The starting design was a 90-residue minibinder against a YkgJ family cysteine cluster protein from Gammaproteobacteria. All structures and binding outcomes here are computed predictions, with no experiment behind them.

Target sequence: MTNKKKAGKAVKAIKITPENKCSLCTGTKCCQYITLHIDTPRSMADFDTLLWQVSHRNIQFYKDSDGWFMLVVGAPCEHITEMGQCGIYAVRPMICRGYSNDECEFDSSAEEGFDLFFDSYKTLDDYCRKRYKKWDKRFKKLVGK

Starting binder sequence: SDALIRELIALVKEFVRDRAGDRYRVAVDLLENDDDPDGRPVISLAVSPADRPPTNFADAYVPVEGRSRDEMLADLEAKARAAVEELAAQ

The predicted pose of the binder on its target:
Amino acid sequence: MTNKKKAGKAVKAIKITPENKCSLCTGTKCCQYITLHIDTPRSMADFDTLLWQVSHRNIQFYKDSDGWFMLVVGAPCEHITEMGQCGIYAVRPMICRGYSNDECEFDSSAEEGFDLFFDSYKTLDDYCRKRYKKWDKRFKKLVGK
Amino acid sequence: SDALIRELIALVKEFVRDRAGDRYRVAVDLLENDDDPDGRPVISLAVSPADRPPTNFADAYVPVEGRSRDEMLADLEAKARAAVEELAAQ
Repeated sequence: MTNKKKAGKAVKAIKITPENKCSLCTGTKCCQYITLHIDTPRSMADFDTLLWQVSHRNIQFYKDSDGWFMLVVGAPCEHITEMGQCGIYAVRPMICRGYSNDECEFDSSAEEGFDLFFDSYKTLDDYCRKRYKKWDKRFKKLVGK
Repeated sequence: SDALIRELIALVKEFVRDRAGDRYRVAVDLLENDDDPDGRPVISLAVSPADRPPTNFADAYVPVEGRSRDEMLADLEAKARAAVEELAAQ
């Protein structure tokens, strides 16, 4: 994945390839957050738990073809250098080595790949209300179970 | 059944893309049916316009029990077409 082609200020004039994307990146956007795969929420109880979690700052959820994920945003990696590079590149964890340029936000936003996205209590609550007709009455059902 | 759901996701996404391009997002999941007294699972389908927040979606459900892969796919495709038509009429 390492490409020693130039670090450019303007990227539109250069064809972006998997081989040169990281060397052209100045923002290290892939290191500004983490994603955690979560079990697919299947019940009102599962979604109620997600409501609790998404009510916390910097916690979001999305679904794509691979499943459901928690996003922890505003969480810059401690190893980002002032030059916008990985300061531990040679010894970076395996998940960082496996990260492909095709999943990087350098040339597209992560949101373009999401089938569902929830960045707040309101957005998730609205989805649940439409999905489950008894959503607003769930508290009796969830307590008694 | 995870392998089945992943396959159905890919096939339904391709079906929608062939008819309407990248103008719609498609989400497919296996959910518990809280409205069913027997708790039988359903396949949930949600289709939303790609240019808006995903809170504007048309949804449908496909029964799983006693259904073949091809029966579930045919039902999903019919409901996805209806969802796209519903959204396009808005």

The binder's first strand ran across the target, with A27 against target K63 and L116, D29 at target K63 and W68, and the L30 and E32 backbones hydrogen-bonded to target R42. From the first helix, K13 paired with target D115. Loop residues D34, D35, P54 and F57 widened the footprint, and Y61 on the third strand met target R131.

Each variant mutated the reference, meaning the best binder up to that point, and was compared with it.

## Variant 1: D29→E

The D29→E variant's predicted affinity was lower than the reference's. D29 had formed a salt bridge with target K63 and a hydrogen bond with target W68. Glutamate kept the charge but gave no reliable pose, suggesting that its extra length suited this site poorly.

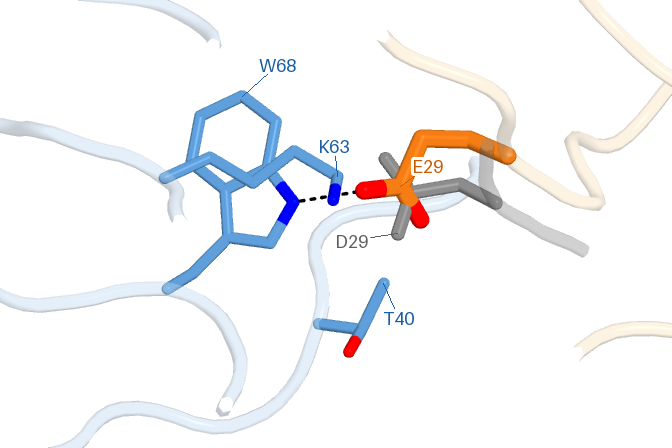
D29→E, with the old side chain gray, the new one orange, and target T40, K63 and W68 blue. In every panel, a dashed line is a polar contact in that particular model; some don't hold up in repeat predictions, and the text doesn't count them.

## Variant 2: D29→P and F57→Y

There was reason to expect much weaker binding from D29→P with F57→Y. Proline removed the strand's carboxylate and a backbone NH, while tyrosine added a hydroxyl to a loop ring that had rested on target Y127 and K130. The complex could not be modelled with confidence, and neither mutation could be blamed alone.

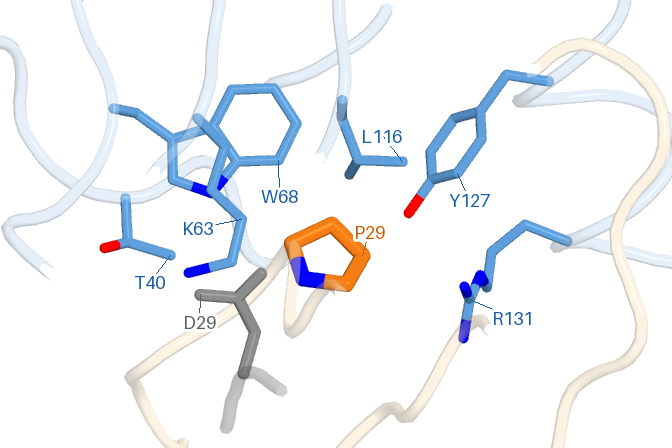
D29→P, laid onto the earlier design's pose, with target T40, K63, W68, L116, Y127 and R131.

## Variant 3: D29→Q

Following D29→Q, predicted binding was severely impaired, and the pose was uncertain. Glutamine has glutamate's length without its charge, so the larger loss suggested that both a short reach and a negative charge mattered beside target K63.

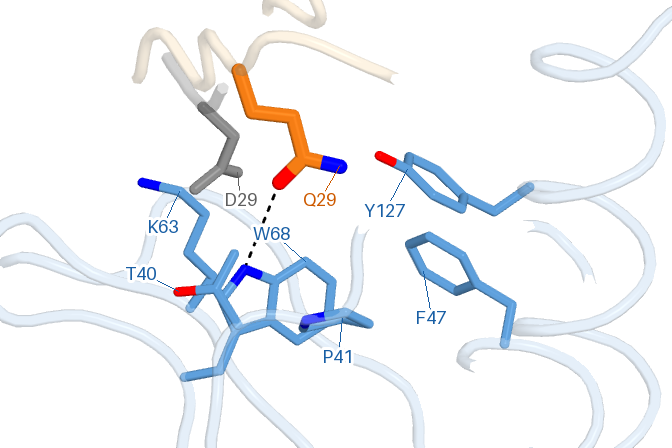
D29→Q with target T40, P41, F47, K63, W68 and Y127.

## Variant 4: R25→D and F57→W

The variant carrying R25→D and F57→W was predicted to bind far less tightly than the reference. R25, on the first strand, had lain against target D115, which aspartate might repel. Tryptophan might also have crowded target Y127 and K130, but no dependable pose emerged to support either explanation.

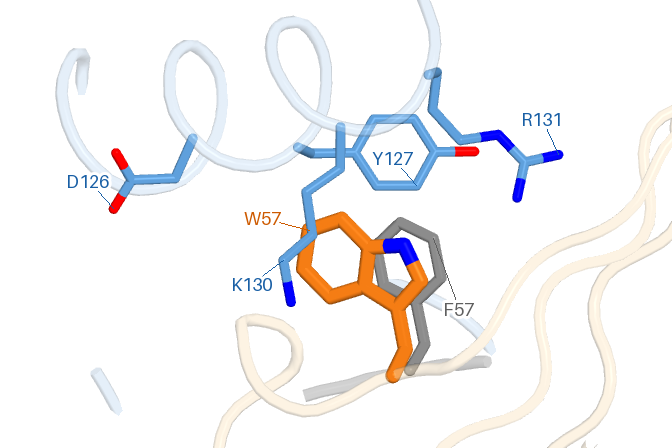
F57→W with target D126, Y127, K130 and R131.

## Variant 5: K13→H

Against K13→H, the reference remained the better predicted binder. Histidine is shorter than lysine and mostly neutral, so it probably could not sustain the helix's salt bridge to target D115, although its placement was unresolved.

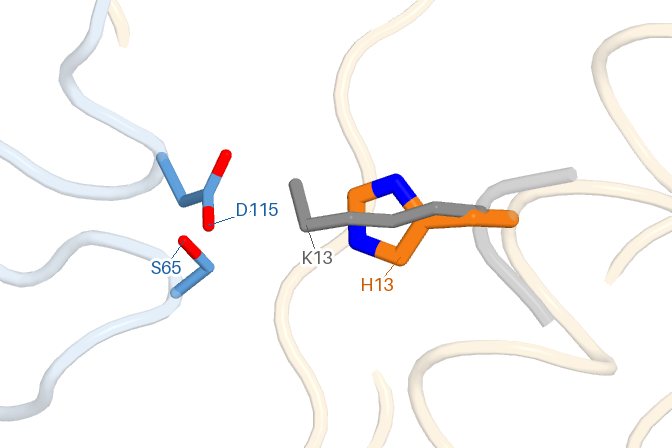
K13→H with target S65 and D115.

## Variant 6: D29→T and D35→Q

When D29→T and D35→Q were applied, computed binding fell sharply, leaving no trustworthy pose. D35 had touched target K133 from a loop. The loss fitted the earlier replacements of D29, though threonine's share could not be isolated.

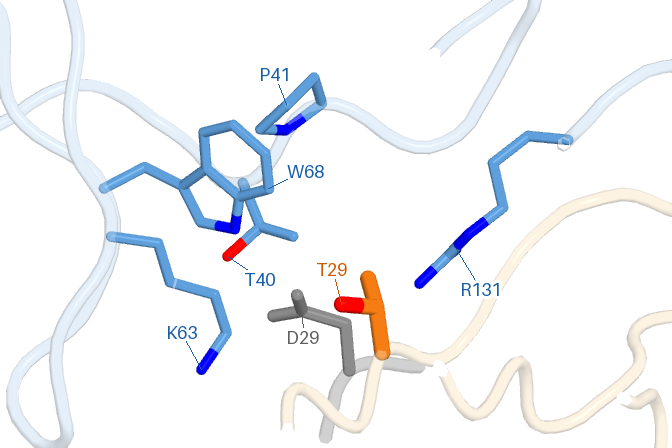
D29→T with target T40, P41, K63, W68 and R131.

## Variant 7: R25→V

The R25→V variant's modelled affinity seemed about the same as the reference's. Valine still lay against target D115, suggesting that a positive charge was dispensable here, while binder P54 lost contact with target F117. The starting design remained the reference.

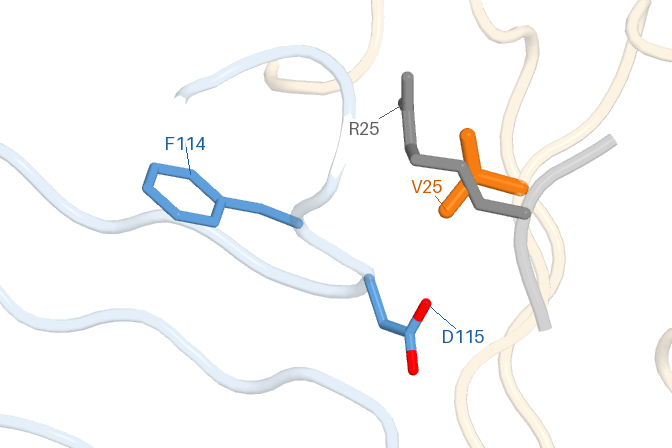
R25→V with target F114 and D115.

## Variant 8: L30→E

L30→E was expected to make binding neither stronger nor weaker, and was not kept. This strand position held target R42 through a backbone hydrogen bond, which glutamate made just as leucine had.

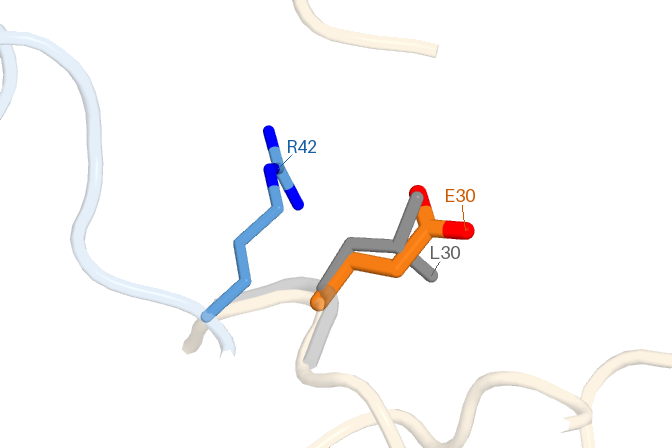
L30→E with target R42.

## Variant 9: I9→E

Following I9→E, the complex showed improved binding in the prediction. On the first helix, I9 had only grazed target K63 and S65, whereas glutamate formed a salt bridge with that lysine. This apparently outweighed the nearby like charge of target D115 and the loss of two links to target K63: the salt bridge from binder D29 and the backbone hydrogen bond from binder V28. E9 was carried forward.

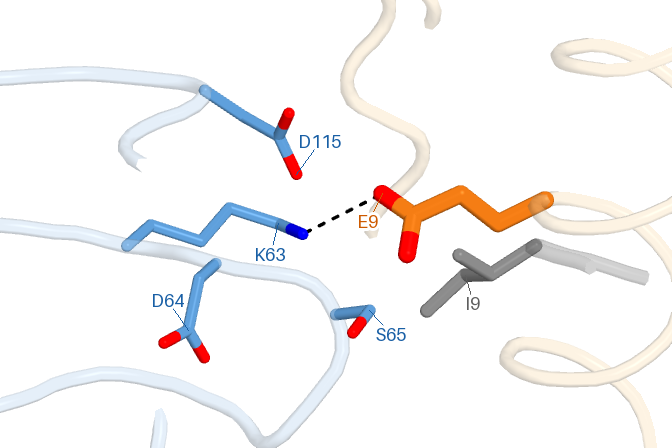
I9→E with target K63, D64, S65 and D115.

## Variant 10: E32→Q

The E32→Q variant was predicted to bind about as tightly as the new reference. Glutamine stopped packing against target R42 but kept the backbone pairing with it and the contact with target S43. The backbone seemed to matter more than the charge, and E32 stayed.

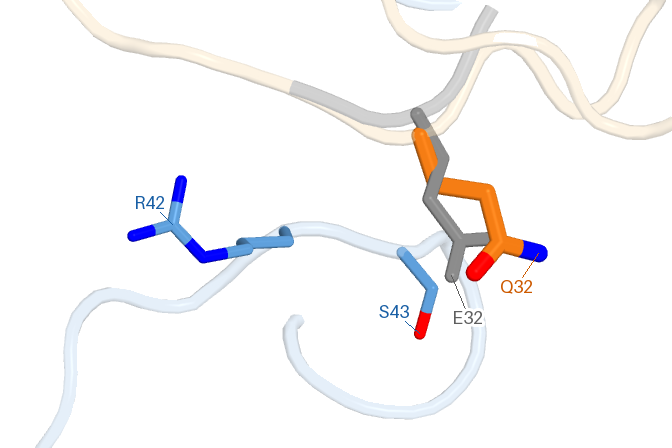
E32→Q with target R42 and S43.

## Variant 11: D59→L

With D59→L, the variant outperformed the reference as a predicted binder. On the third strand, aspartate had scarcely reached target K130, while leucine settled against both target K130 and R131. Lysine and arginine carry long hydrocarbon stems beneath their charges, which plausibly offered leucine a nonpolar surface. L59 joined the reference.

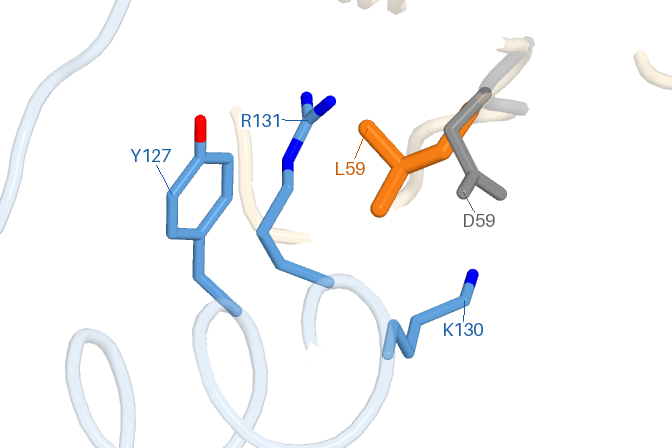
D59→L with target Y127, K130 and R131.

## Variant 12: L59→Y

When L59→Y was applied, modelled binding went down. Tyrosine kept both of leucine's partners and added a hydrogen bond to target R131, but binder Y61 lost its own bond to that residue's backbone. The larger ring may have disturbed its neighbour, and leucine was retained.

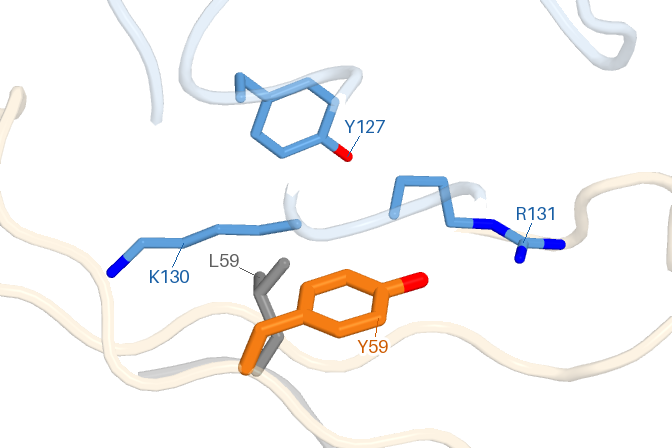
L59→Y with target Y127, K130 and R131.

## Variant 13: R25→L

Predicted affinity appeared unchanged by R25→L, which was not adopted. In this reference, arginine only brushed target E111, F114 and D115, and leucine brushed the last two, so there was probably little to lose.

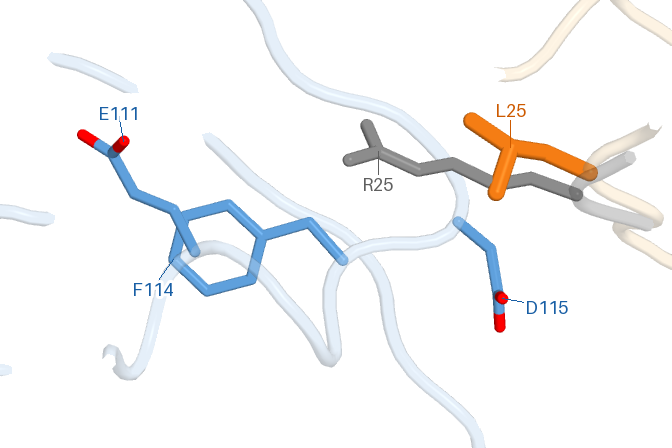
R25→L with target E111, F114 and D115.

## Variant 14: A27→I

There was reason to expect that A27→I weakened binding. Isoleucine added target D115 to alanine's contacts with target K63 and L116, but binder D29 lost its packing on target K63 and its hydrogen bond to target W68. Binder K13 also came near the like charge of target K63.

Further along, binder D34 traded packing on target Y132 for target K141, and binder D35 gained target K134. The added bulk seemed to shift how the strand sat, and A27 stayed.

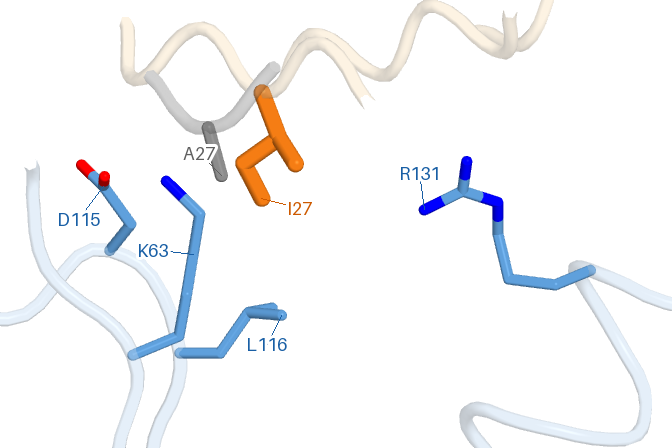
A27→I with target K63, D115, L116 and R131.

## Variant 15: L59→F

Following L59→F, computed binding was impaired. Phenylalanine touched target Y127 as well as K130 and R131, so the contacts alone did not explain the loss. Together with tyrosine, it suggested that a flat, rigid ring fitted less well than leucine, which was kept.

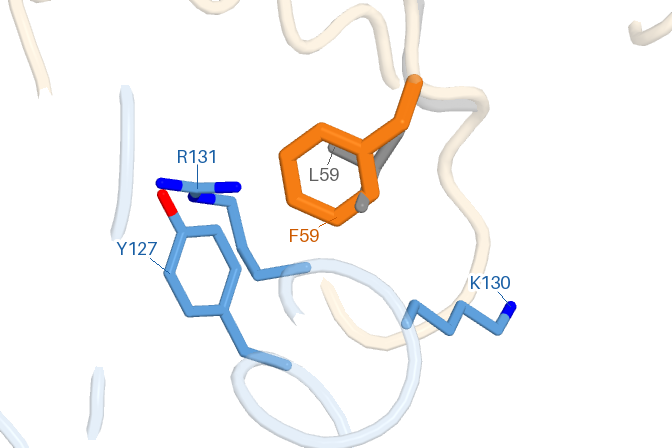
L59→F with target Y127, K130 and R131.

## Variant 16: F57→P and Y61→E

The variant combining F57→P and Y61→E was predicted to bind more tightly than the reference. F57 had by now rested only on target Y127. Proline kept that contact, reached target L116 and made a backbone hydrogen bond to target K130. At position 61, a salt bridge to target R131 replaced tyrosine's packing on that residue and its hydrogen bonds to the target K130 and R131 backbone.

Elsewhere, binder D29 gained packing on target W68, and binder P54 on target F114 and D115. A stiffer loop, the new charge pair or both could have been responsible, and the two mutations were carried forward together.

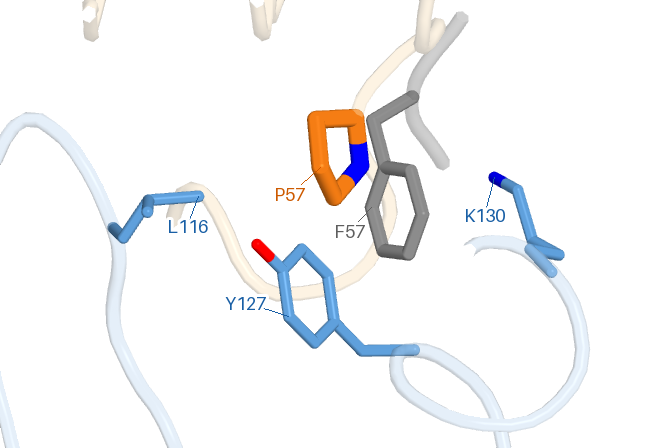
F57→P with target L116, Y127 and K130.

## Variant 17: T55→M and E61→W

With T55→M and E61→W, the variant matched the reference in predicted binding. In the loop, methionine added target D119 to threonine's contacts with target F117 and T123, while tryptophan exchanged the salt bridge to target R131 for packing. Binder E32 gained a backbone hydrogen bond to target R131, but binder R6 lost its bond to the target D66 backbone, and binder D29 its packing on target W68. Gains and losses may have cancelled, and neither mutation was kept.

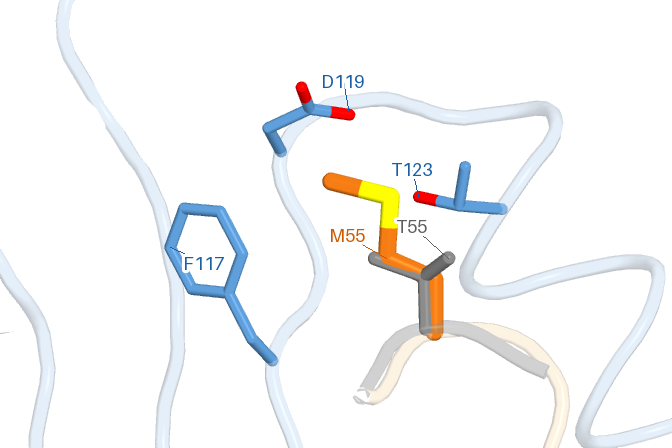
T55→M with target F117, D119 and T123.

## Variant 18: L30→F

When L30→F was applied, predicted binding stayed flat, and the reference stood. The backbone hydrogen bond to target R42 survived, as it had with glutamate. Binder R6 again lost its bond to target D66, and binder D29 its packing on target W68, at no evident cost.

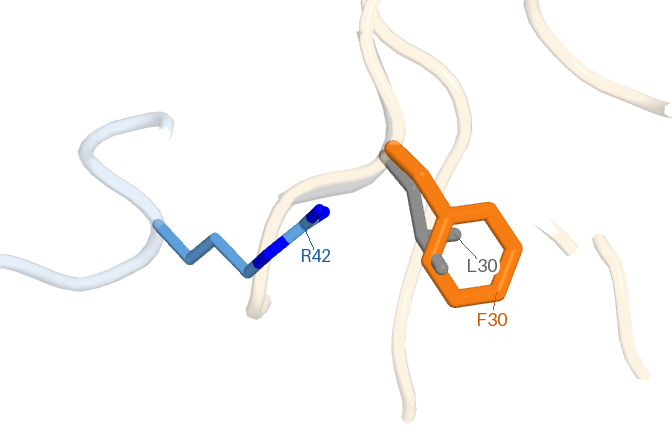
L30→F with target R42.

## The final design and what the target favors

The best design was variant 16, which carried I9→E, F57→P, D59→L and Y61→E. It had a confidently modelled interface and was predicted to bind far better than the start.

Final binder sequence: SDALIRELEALVKEFVRDRAGDRYRVAVDLLENDDDPDGRPVISLAVSPADRPPTNPALAEVPVEGRSRDEMLADLEAKARAAVEELAAQ

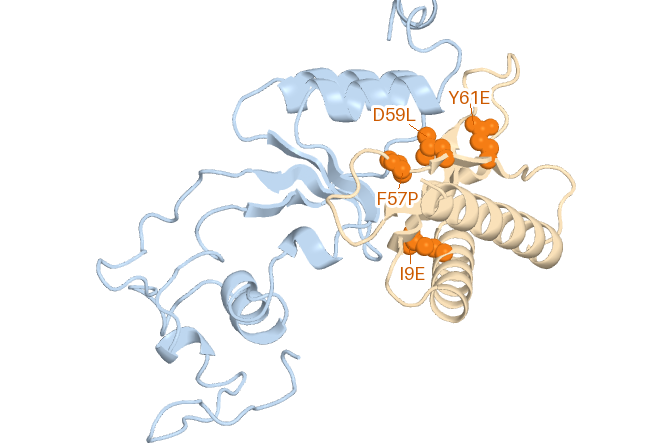
The whole final complex, with the target pale blue, the binder pale orange and the side chains that differ from the start as orange spheres.

The predictions favored a closely seated first strand, with a small alanine at binder position 27, aspartate at 29 beside target K63 and W68, and backbone hydrogen bonds from 30 and 32 to target R42. On the helix they favored complementary charges, with glutamate at 9 for target K63 and lysine at 13 for target D115. Against target Y127, K130 and R131, they preferred leucine at 59, with proline at 57 and glutamate at 61 as a pair, although tryptophan at 61 did as well alongside methionine at 55.

Binder positions 25, 30 and 32 tolerated the single mutations tried, without gain. The predictions argued against replacing D29, shortening K13 to histidine, enlarging A27 to isoleucine or placing an aromatic ring at 59, and against combining aspartate at 25 with tryptophan at 57.